Q: What is the target, and where does the binder sit on it?

A: It is an FlgD Ig-like domain-containing protein from Streptomyces, possibly just one domain of it. The binder, a nanobody, is modelled against a patch of strands and neighbouring loops. All structures and outcomes here are computed predictions, not laboratory measurements.

Q: Here are the sequences, each numbered sequentially rather than by an antibody scheme.

Target: MALDTRNDYEPDEKPSFRMRATNTSSTHCKADFGPKAAVLTIQNDSAEVVWSSKDCPRPGQDLVLNVPAKSAISHTVEWDRTRSEPKCATPPAGRVPAGTYLVELRFPGEPVKPQSFVLKKG

Starting nanobody: EVQLVESGGGLVQPGGSLRLSCVGSGRLFSTFTTGWYRQAPGQEPEFLARILPDGRIKYADSVKGRFTISRDLAKSTVYLQMDYLKPEDTAVYYCNAFNALIAIRAWGQGTQVTVSS

In silico complex, binder last:
Amino acid sequence: MALDTRNDYEPDEKPSFRMRATNTSSTHCKADFGPKAAVLTIQNDSAEVVWSSKDCPRPGQDLVLNVPAKSAISHTVEWDRTRSEPKCATPPAGRVPAGTYLVELRFPGEPVKPQSFVLKKG
Amino acid sequence: EVQLVESGGGLVQPGGSLRLSCVGSGRLFSTFTTGWYRQAPGQEPEFLARILPDGRIKYADSVKGRFTISRDLAKSTVYLQMDYLKPEDTAVYYCNAFNALIAIRAWGQGTQVTVSS
């Protein structure tokens, strides 16, 4: 499992995070890209969590996909630059400020390397 | 990369105190935000405290006034002084080092703290 994102984003762009599941075996397997199974978490440069995919998942976002033998699939999540709070609590209003952020993917199995990205000033 | 080793955990009676240490290896330890988290069985990790490279400190509300984070940059060490410990503080305590610019997030192996009468 791997995580990709661009190095930076302009103010009018939504950051996107591509999760890639690679099956190197000779048999098919399944990958769960649902927001509680493949948990994305974004931290600002002070290590504060500003958003997580598990905080307020929409119903029907479960996504278990088959990964054919010796193949790969991907799933992309877009972020609108707003904060989230656990259990769908109301977050602070407005978009997060420009700066450097780190996105991490928690997925069952081996650790996934986190990625940094910059939200540019307007 | 950064490697972190926690120490100082153990068994303590309610109302007691412990001081945890986290020794970092690697260069530029002073450029990392360092901090402490804990995890009890069956629960998600809980943020406790962190200290930024410039020395600013943040505590979780649950431990504010009881826990104190500090560091010794010459020894590449961060500390957590825990006072007035309660049974609810029982958990594995983890040290963390974070630098978003170079995409590093490192954890130690953890140290067990048990508060029991």

How do they meet?

A: In the binder's CDR3, F98 rests against target Q43, D45, A47 and L102, A100 makes a backbone hydrogen bond to target S116, and R105 forms a salt bridge with target E104. R50 in CDR2 meets target S46 and A47, while framework E44 pairs with target K54.

Q: Take residues as the binder's unless marked as the target's. What does L101K do in the first round?

A: L101 in CDR3 only grazes target T100 and S116. The lysine variant scores above the start and becomes the baseline. K101 settles against target T100, and its flexible chain and charged tip may suit these polar surroundings better than leucine does.

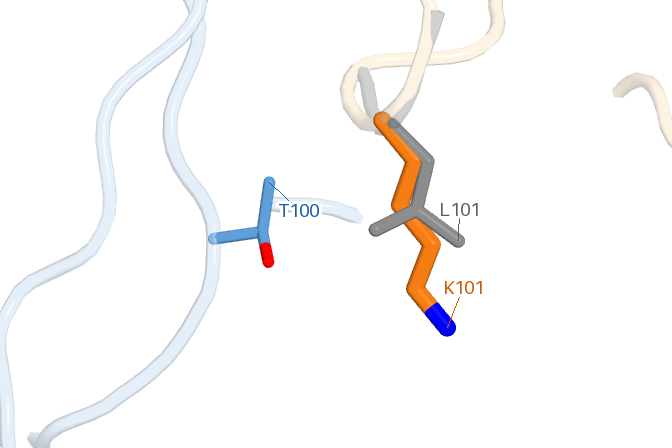
L101K beside target T100, with the old side chain gray, the new one orange and target residues blue. Dashes in these pictures mark polar contacts in a single prediction; some don't hold up in repeat predictions, and the text doesn't count them.

Q: What about F98Y?

A: F98 lies against target Q43, D45, A47 and L102. Adding a hydroxyl leaves the prediction about level, so the baseline stays. Tyrosine keeps those contacts and hydrogen-bonds to the backbone of target N44, but A100 loses its contact with target D45, and A103 with target Q115. The gain and losses may cancel.

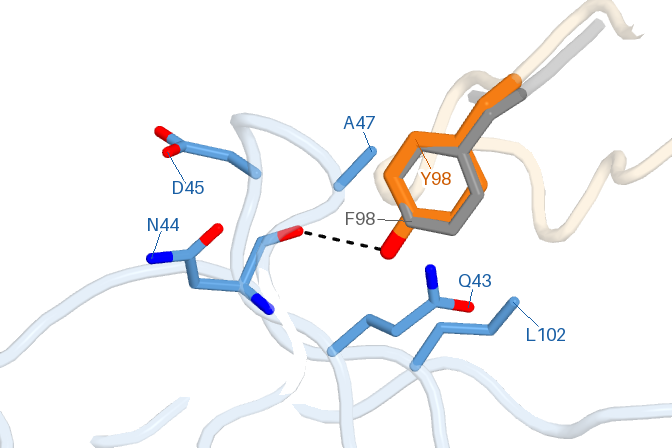
F98Y among target Q43, N44, D45, A47 and L102.

Q: And T33V, in CDR1?

A: T33 has only faint contact with target D45, S46 and A47. The substitution is predicted to be helpful and is carried forward. Valine nestles against target S46 and A47. It is about the size of threonine, with a methyl in place of the hydroxyl, so a more nonpolar surface probably fits these small loop residues better.

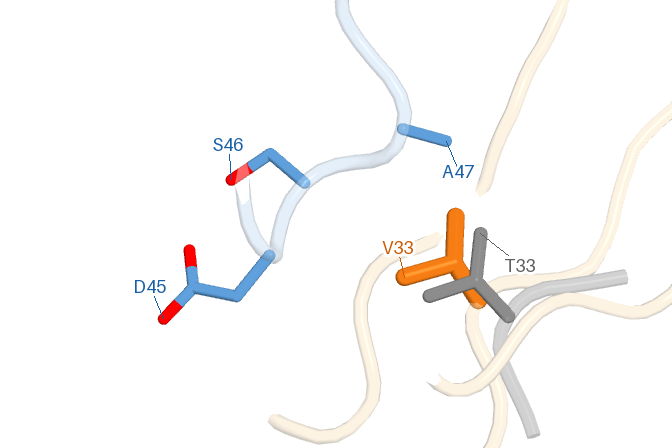
T33V next to target D45, S46 and A47.

Q: How does L52M fare?

A: L52 in CDR2 leans on target S46. Methionine scores about the same and is not adopted. It touches the same serine, which suggests that either hydrophobic side chain can cover this spot.

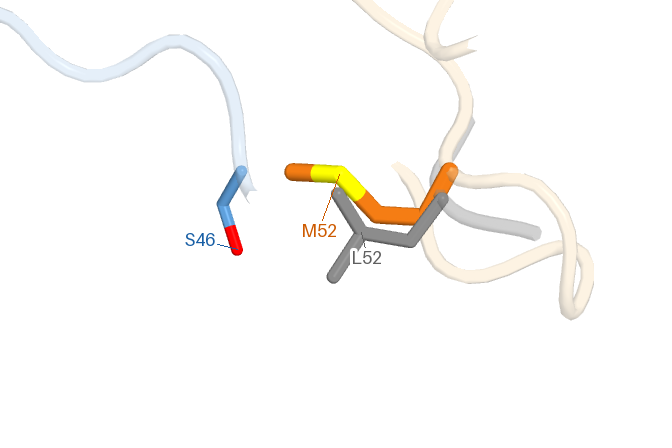
L52M beside target S46.

Q: What happens with A103G?

A: A103 in CDR3 brushes target L102, P114 and S116. Removing its methyl is predicted to be harmless, though no gain, and alanine stays. Glycine has the same light contacts, so the methyl seems to contribute little.

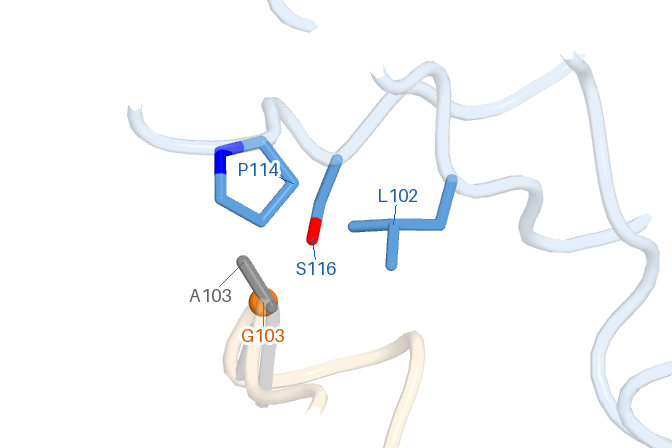
A103G with target L102, P114 and S116.

Q: And A100P, in the same loop?

A: A100 sits against target D45 and makes the backbone hydrogen bond to target S116. The proline variant comes out behind in the prediction and is dropped. It keeps both interactions and adds contact with target T100, so the contacts alone do not explain the loss. Its rigid ring may strain CDR3.

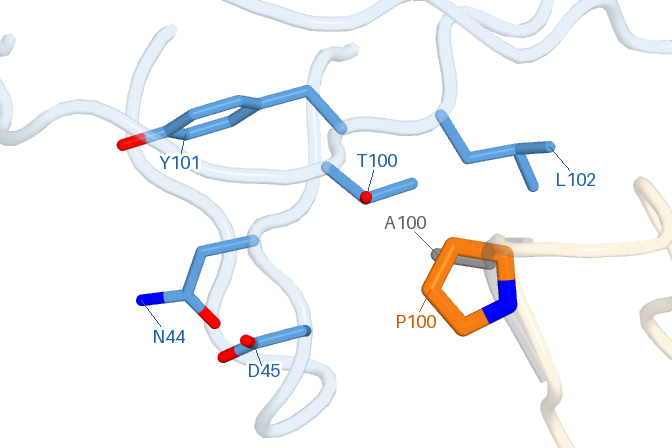
A100P with target N44, D45, T100, Y101 and L102.

Q: What does R105N do?

A: R105 forms the CDR3 salt bridge with target E104. With asparagine, the design is a far better predicted binder and becomes the baseline. N105 lies against target E104 and hydrogen-bonds to both it and target Q43. A short amide linking two strand residues plausibly fits better than a long, mobile arginine, even without the charge pair.

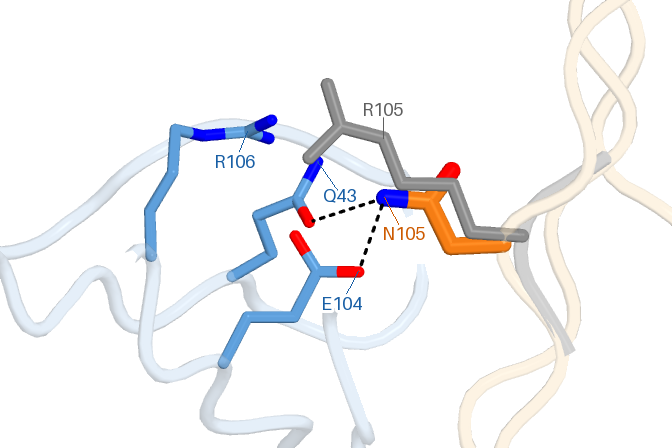
R105N with target Q43, E104 and R106.

Q: The baseline now carries T33V/L101K/R105N. What about N99S?

A: N99 in CDR3 makes only glancing contact with target L102. The predicted effect is strongly negative, and asparagine is retained. Serine grazes target T100 instead, while K101 loses its hold on that threonine. N99 may help shape the loop and position its neighbours, a role its own target contacts would not reveal.

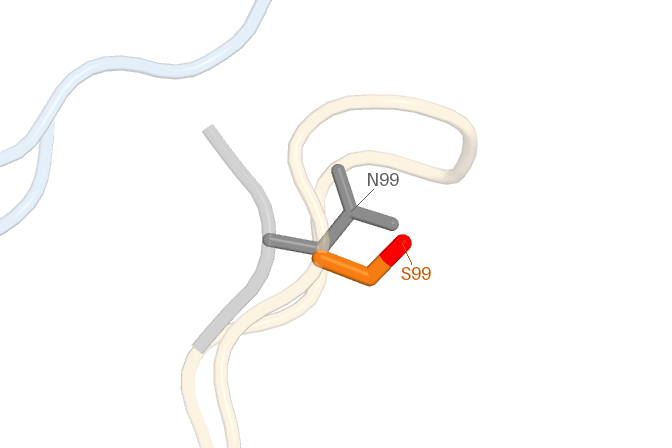
N99S, with the old binder laid onto the new pose and no target residue near enough to draw.

Q: How about F29D?

A: F29 in CDR1 has no lasting contact with the target. The prediction is essentially unchanged, and the baseline stands. Aspartate finds no steady partner either, probably explaining why such a large chemical change matters so little.

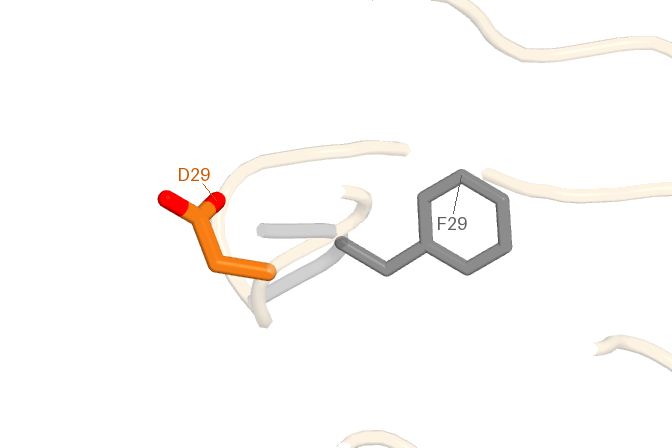
F29D, with no target residue close enough to be drawn.

Q: What comes of R50Q?

A: R50 hydrogen-bonds to the backbone of target S46 and rests on target A47. The glutamine variant scores far below the baseline and is discarded. It cannot be placed reliably on the target, so there are no new contacts to read, and the cause remains uncertain.

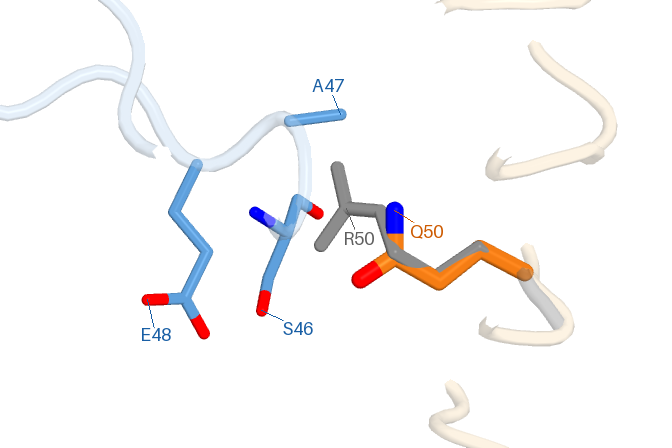
R50Q laid onto the earlier design's pose, with target S46, A47 and E48.

Q: What does F98Y do on the present baseline?

A: F98 now touches target N44 as well as Q43, D45, A47 and L102. This time tyrosine is predicted to be very harmful, and phenylalanine stays. No dependable binding arrangement emerges. The baseline has gained T33V/R105N since the earlier round and may no longer accommodate the hydroxyl, though neither substitution can be singled out.

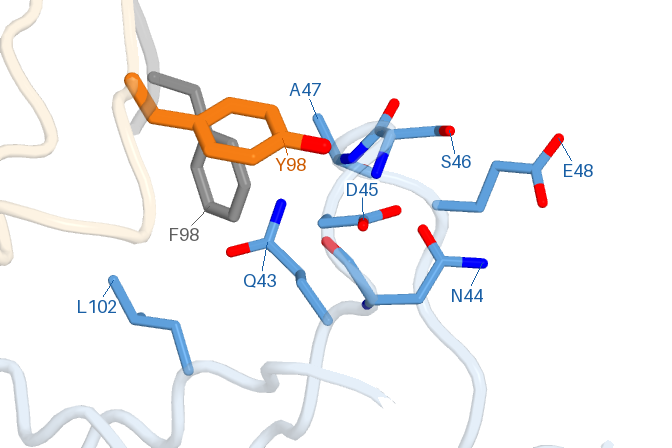
F98Y laid onto the earlier design's pose, with target Q43 through E48 and L102.

Q: And F98L?

A: It replaces the same ring, which spans target Q43, N44, D45, A47 and L102. Leucine comes out about even in the prediction and is not kept. It reaches only target Q43 and A47, but A103 gains contact with target Q115 and S116, perhaps compensating. An aromatic ring appears unnecessary here.

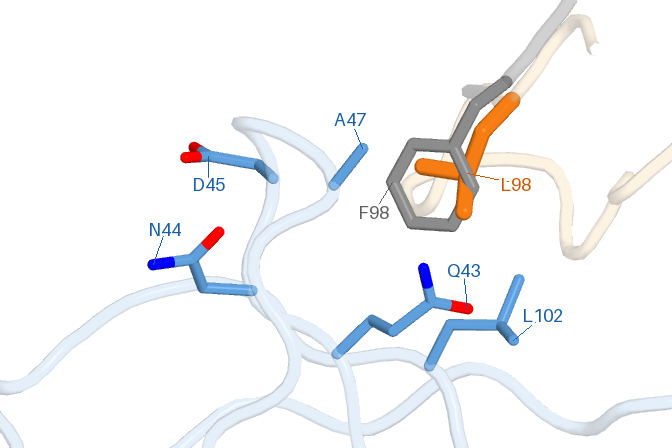
F98L among target Q43, N44, D45, A47 and L102.

Q: How does A103W turn out?

A: In this baseline, A103 skims target L102, P114, Q115 and S116. The tryptophan variant is a poorer predicted binder and is set aside. Its ring presses on target Q115 and S116, while A100 loses contact with target D45. The added bulk may nudge the rest of CDR3 out of place.

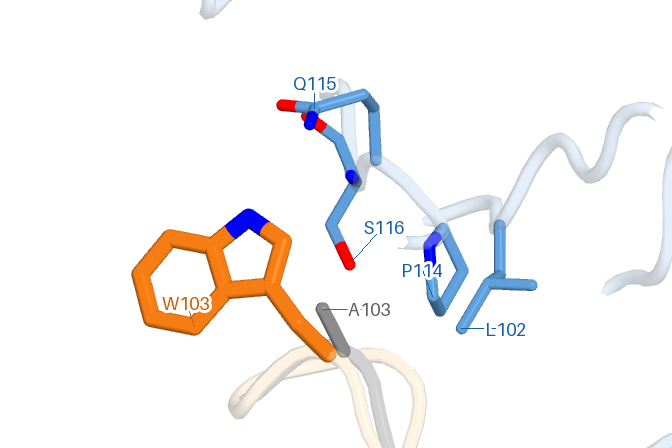
A103W with target L102, P114, Q115 and S116.

Q: What about A100Q?

A: The alanine supplies contact with target D45 and the backbone bond to target S116. Glutamine falls far behind in the prediction, so alanine remains. The variant's position on the target is too uncertain to interpret, although a longer side chain may simply lack room.

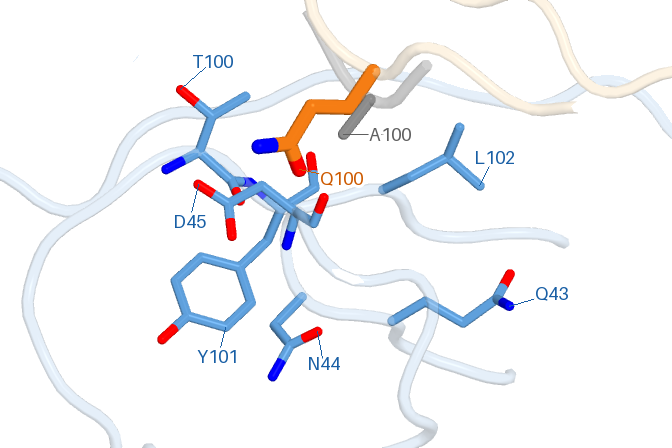
A100Q laid onto the earlier design's pose, with target Q43, N44, D45, T100, Y101 and L102.

Q: And A100W?

A: The starting point is again alanine, meeting target D45 and S116. The predicted effect is large and negative, and the baseline holds. Tryptophan preserves both interactions and reaches target T100, but F98 loses its packing against target D45, K101 against target T100, and N105 against target E104. Fitting the large ring apparently loosens the surrounding interface.

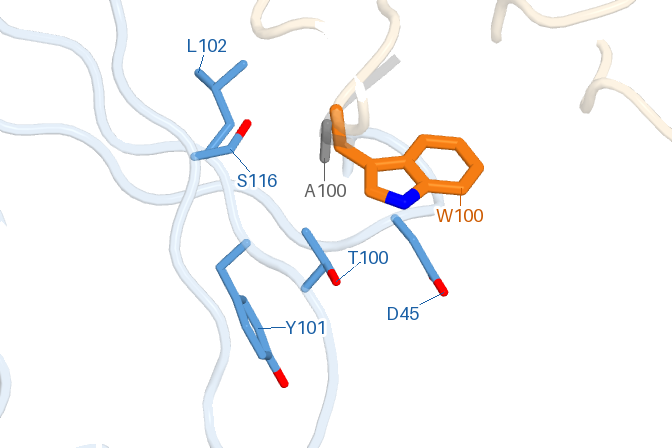
A100W with target D45, T100, Y101, L102 and S116.

Q: What happens with R50N?

A: R50 bonds to the backbone of target S46 and touches target A47. Asparagine is predicted to be harmless, without displacing the baseline. It only brushes target S46, and K58 in CDR2 loses its salt bridge with target E48, while A103 gains contact with target Q115. Arginine's contacts therefore seem dispensable, and their loss cannot explain why the similar glutamine fares so differently.

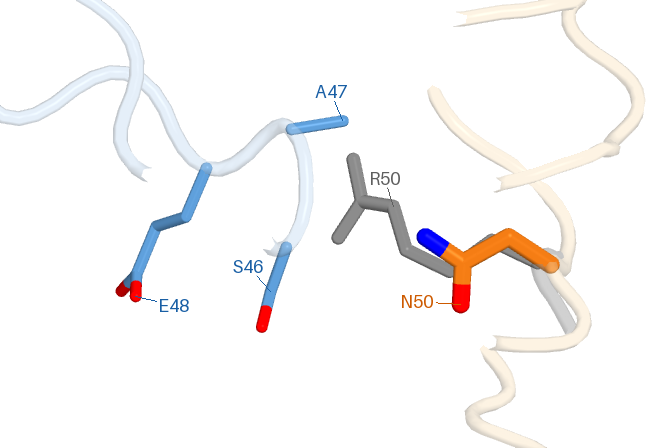
R50N beside target S46, A47 and E48.

Q: How does N105F fare?

A: N105 hydrogen-bonds to target Q43 and E104. Phenylalanine makes a much poorer predicted binder and is rejected. No trustworthy placement is found, but a bulky nonpolar ring cannot make those side-chain bonds and probably suits this polar patch badly.

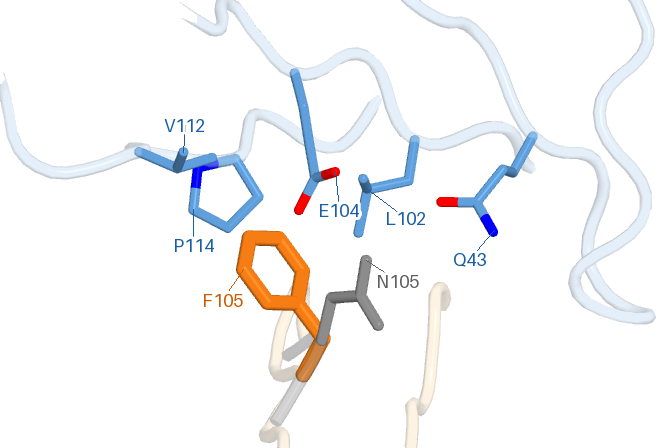
N105F laid onto the earlier design's pose, with target Q43, L102, E104, V112 and P114.

Q: And A103M?

A: A103 lightly touches target L102, P114, Q115 and S116. Methionine scores far below the baseline and is not taken up. It merely grazes target Q115 and S116, and the binder shifts, separating L52 from target S46 and K101 from target T100. Together with glycine and tryptophan, this suggests a preference for small residues, though size alone does not explain why methionine costs more than tryptophan.

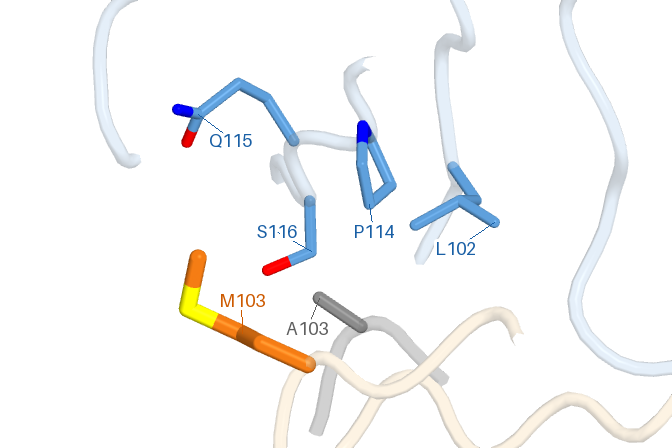
A103M with target L102, P114, Q115 and S116.

Q: Which design is best overall?

A: T33V/L101K/R105N, which comes out far ahead of the start in the prediction and has a confidently modelled interface.

Final nanobody: EVQLVESGGGLVQPGGSLRLSCVGSGRLFSTFVTGWYRQAPGQEPEFLARILPDGRIKYADSVKGRFTISRDLAKSTVYLQMDYLKPEDTAVYYCNAFNAKIAINAWGQGTQVTVSS

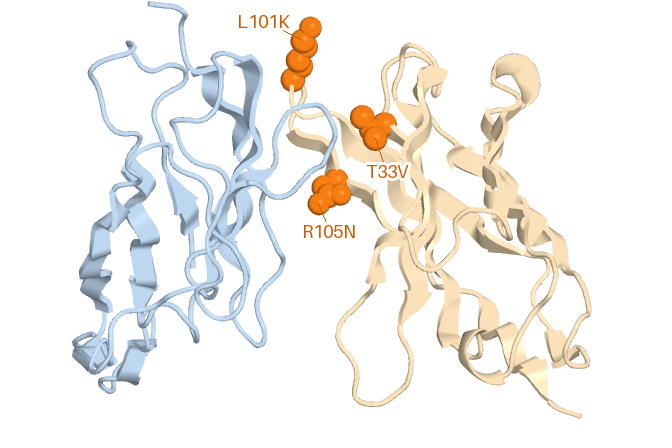
The whole final complex, with the target pale blue, the binder pale orange and side chains that differ from the start as orange spheres.

Q: What does this target want from a binder?

A: Along the target's strands, the predictions favor polar CDR3 side chains: above all a short amide at binder position 105, bonding to target Q43 and E104, and also lysine at 101 against target T100. At 98 they favor a hydrophobic residue, phenylalanine or leucine, against target Q43 and A47. Alanine is preferred at 100, where a backbone bond reaches target S116, along with alanine or glycine at 103 and asparagine at 99.

Against the target's loop at S46 and A47, they favor valine at binder position 33, leucine or methionine at 52, and arginine or asparagine at 50. E44 and K58 add salt bridges to target K54 and E48, though neither is varied directly.

The predictions argue against proline or larger residues at 100, bulk at 103, phenylalanine at 105, serine at 99, glutamine at 50 and, in the final setting, tyrosine at 98. Overall they favor side chains that fit while leaving their neighbours' contacts in place.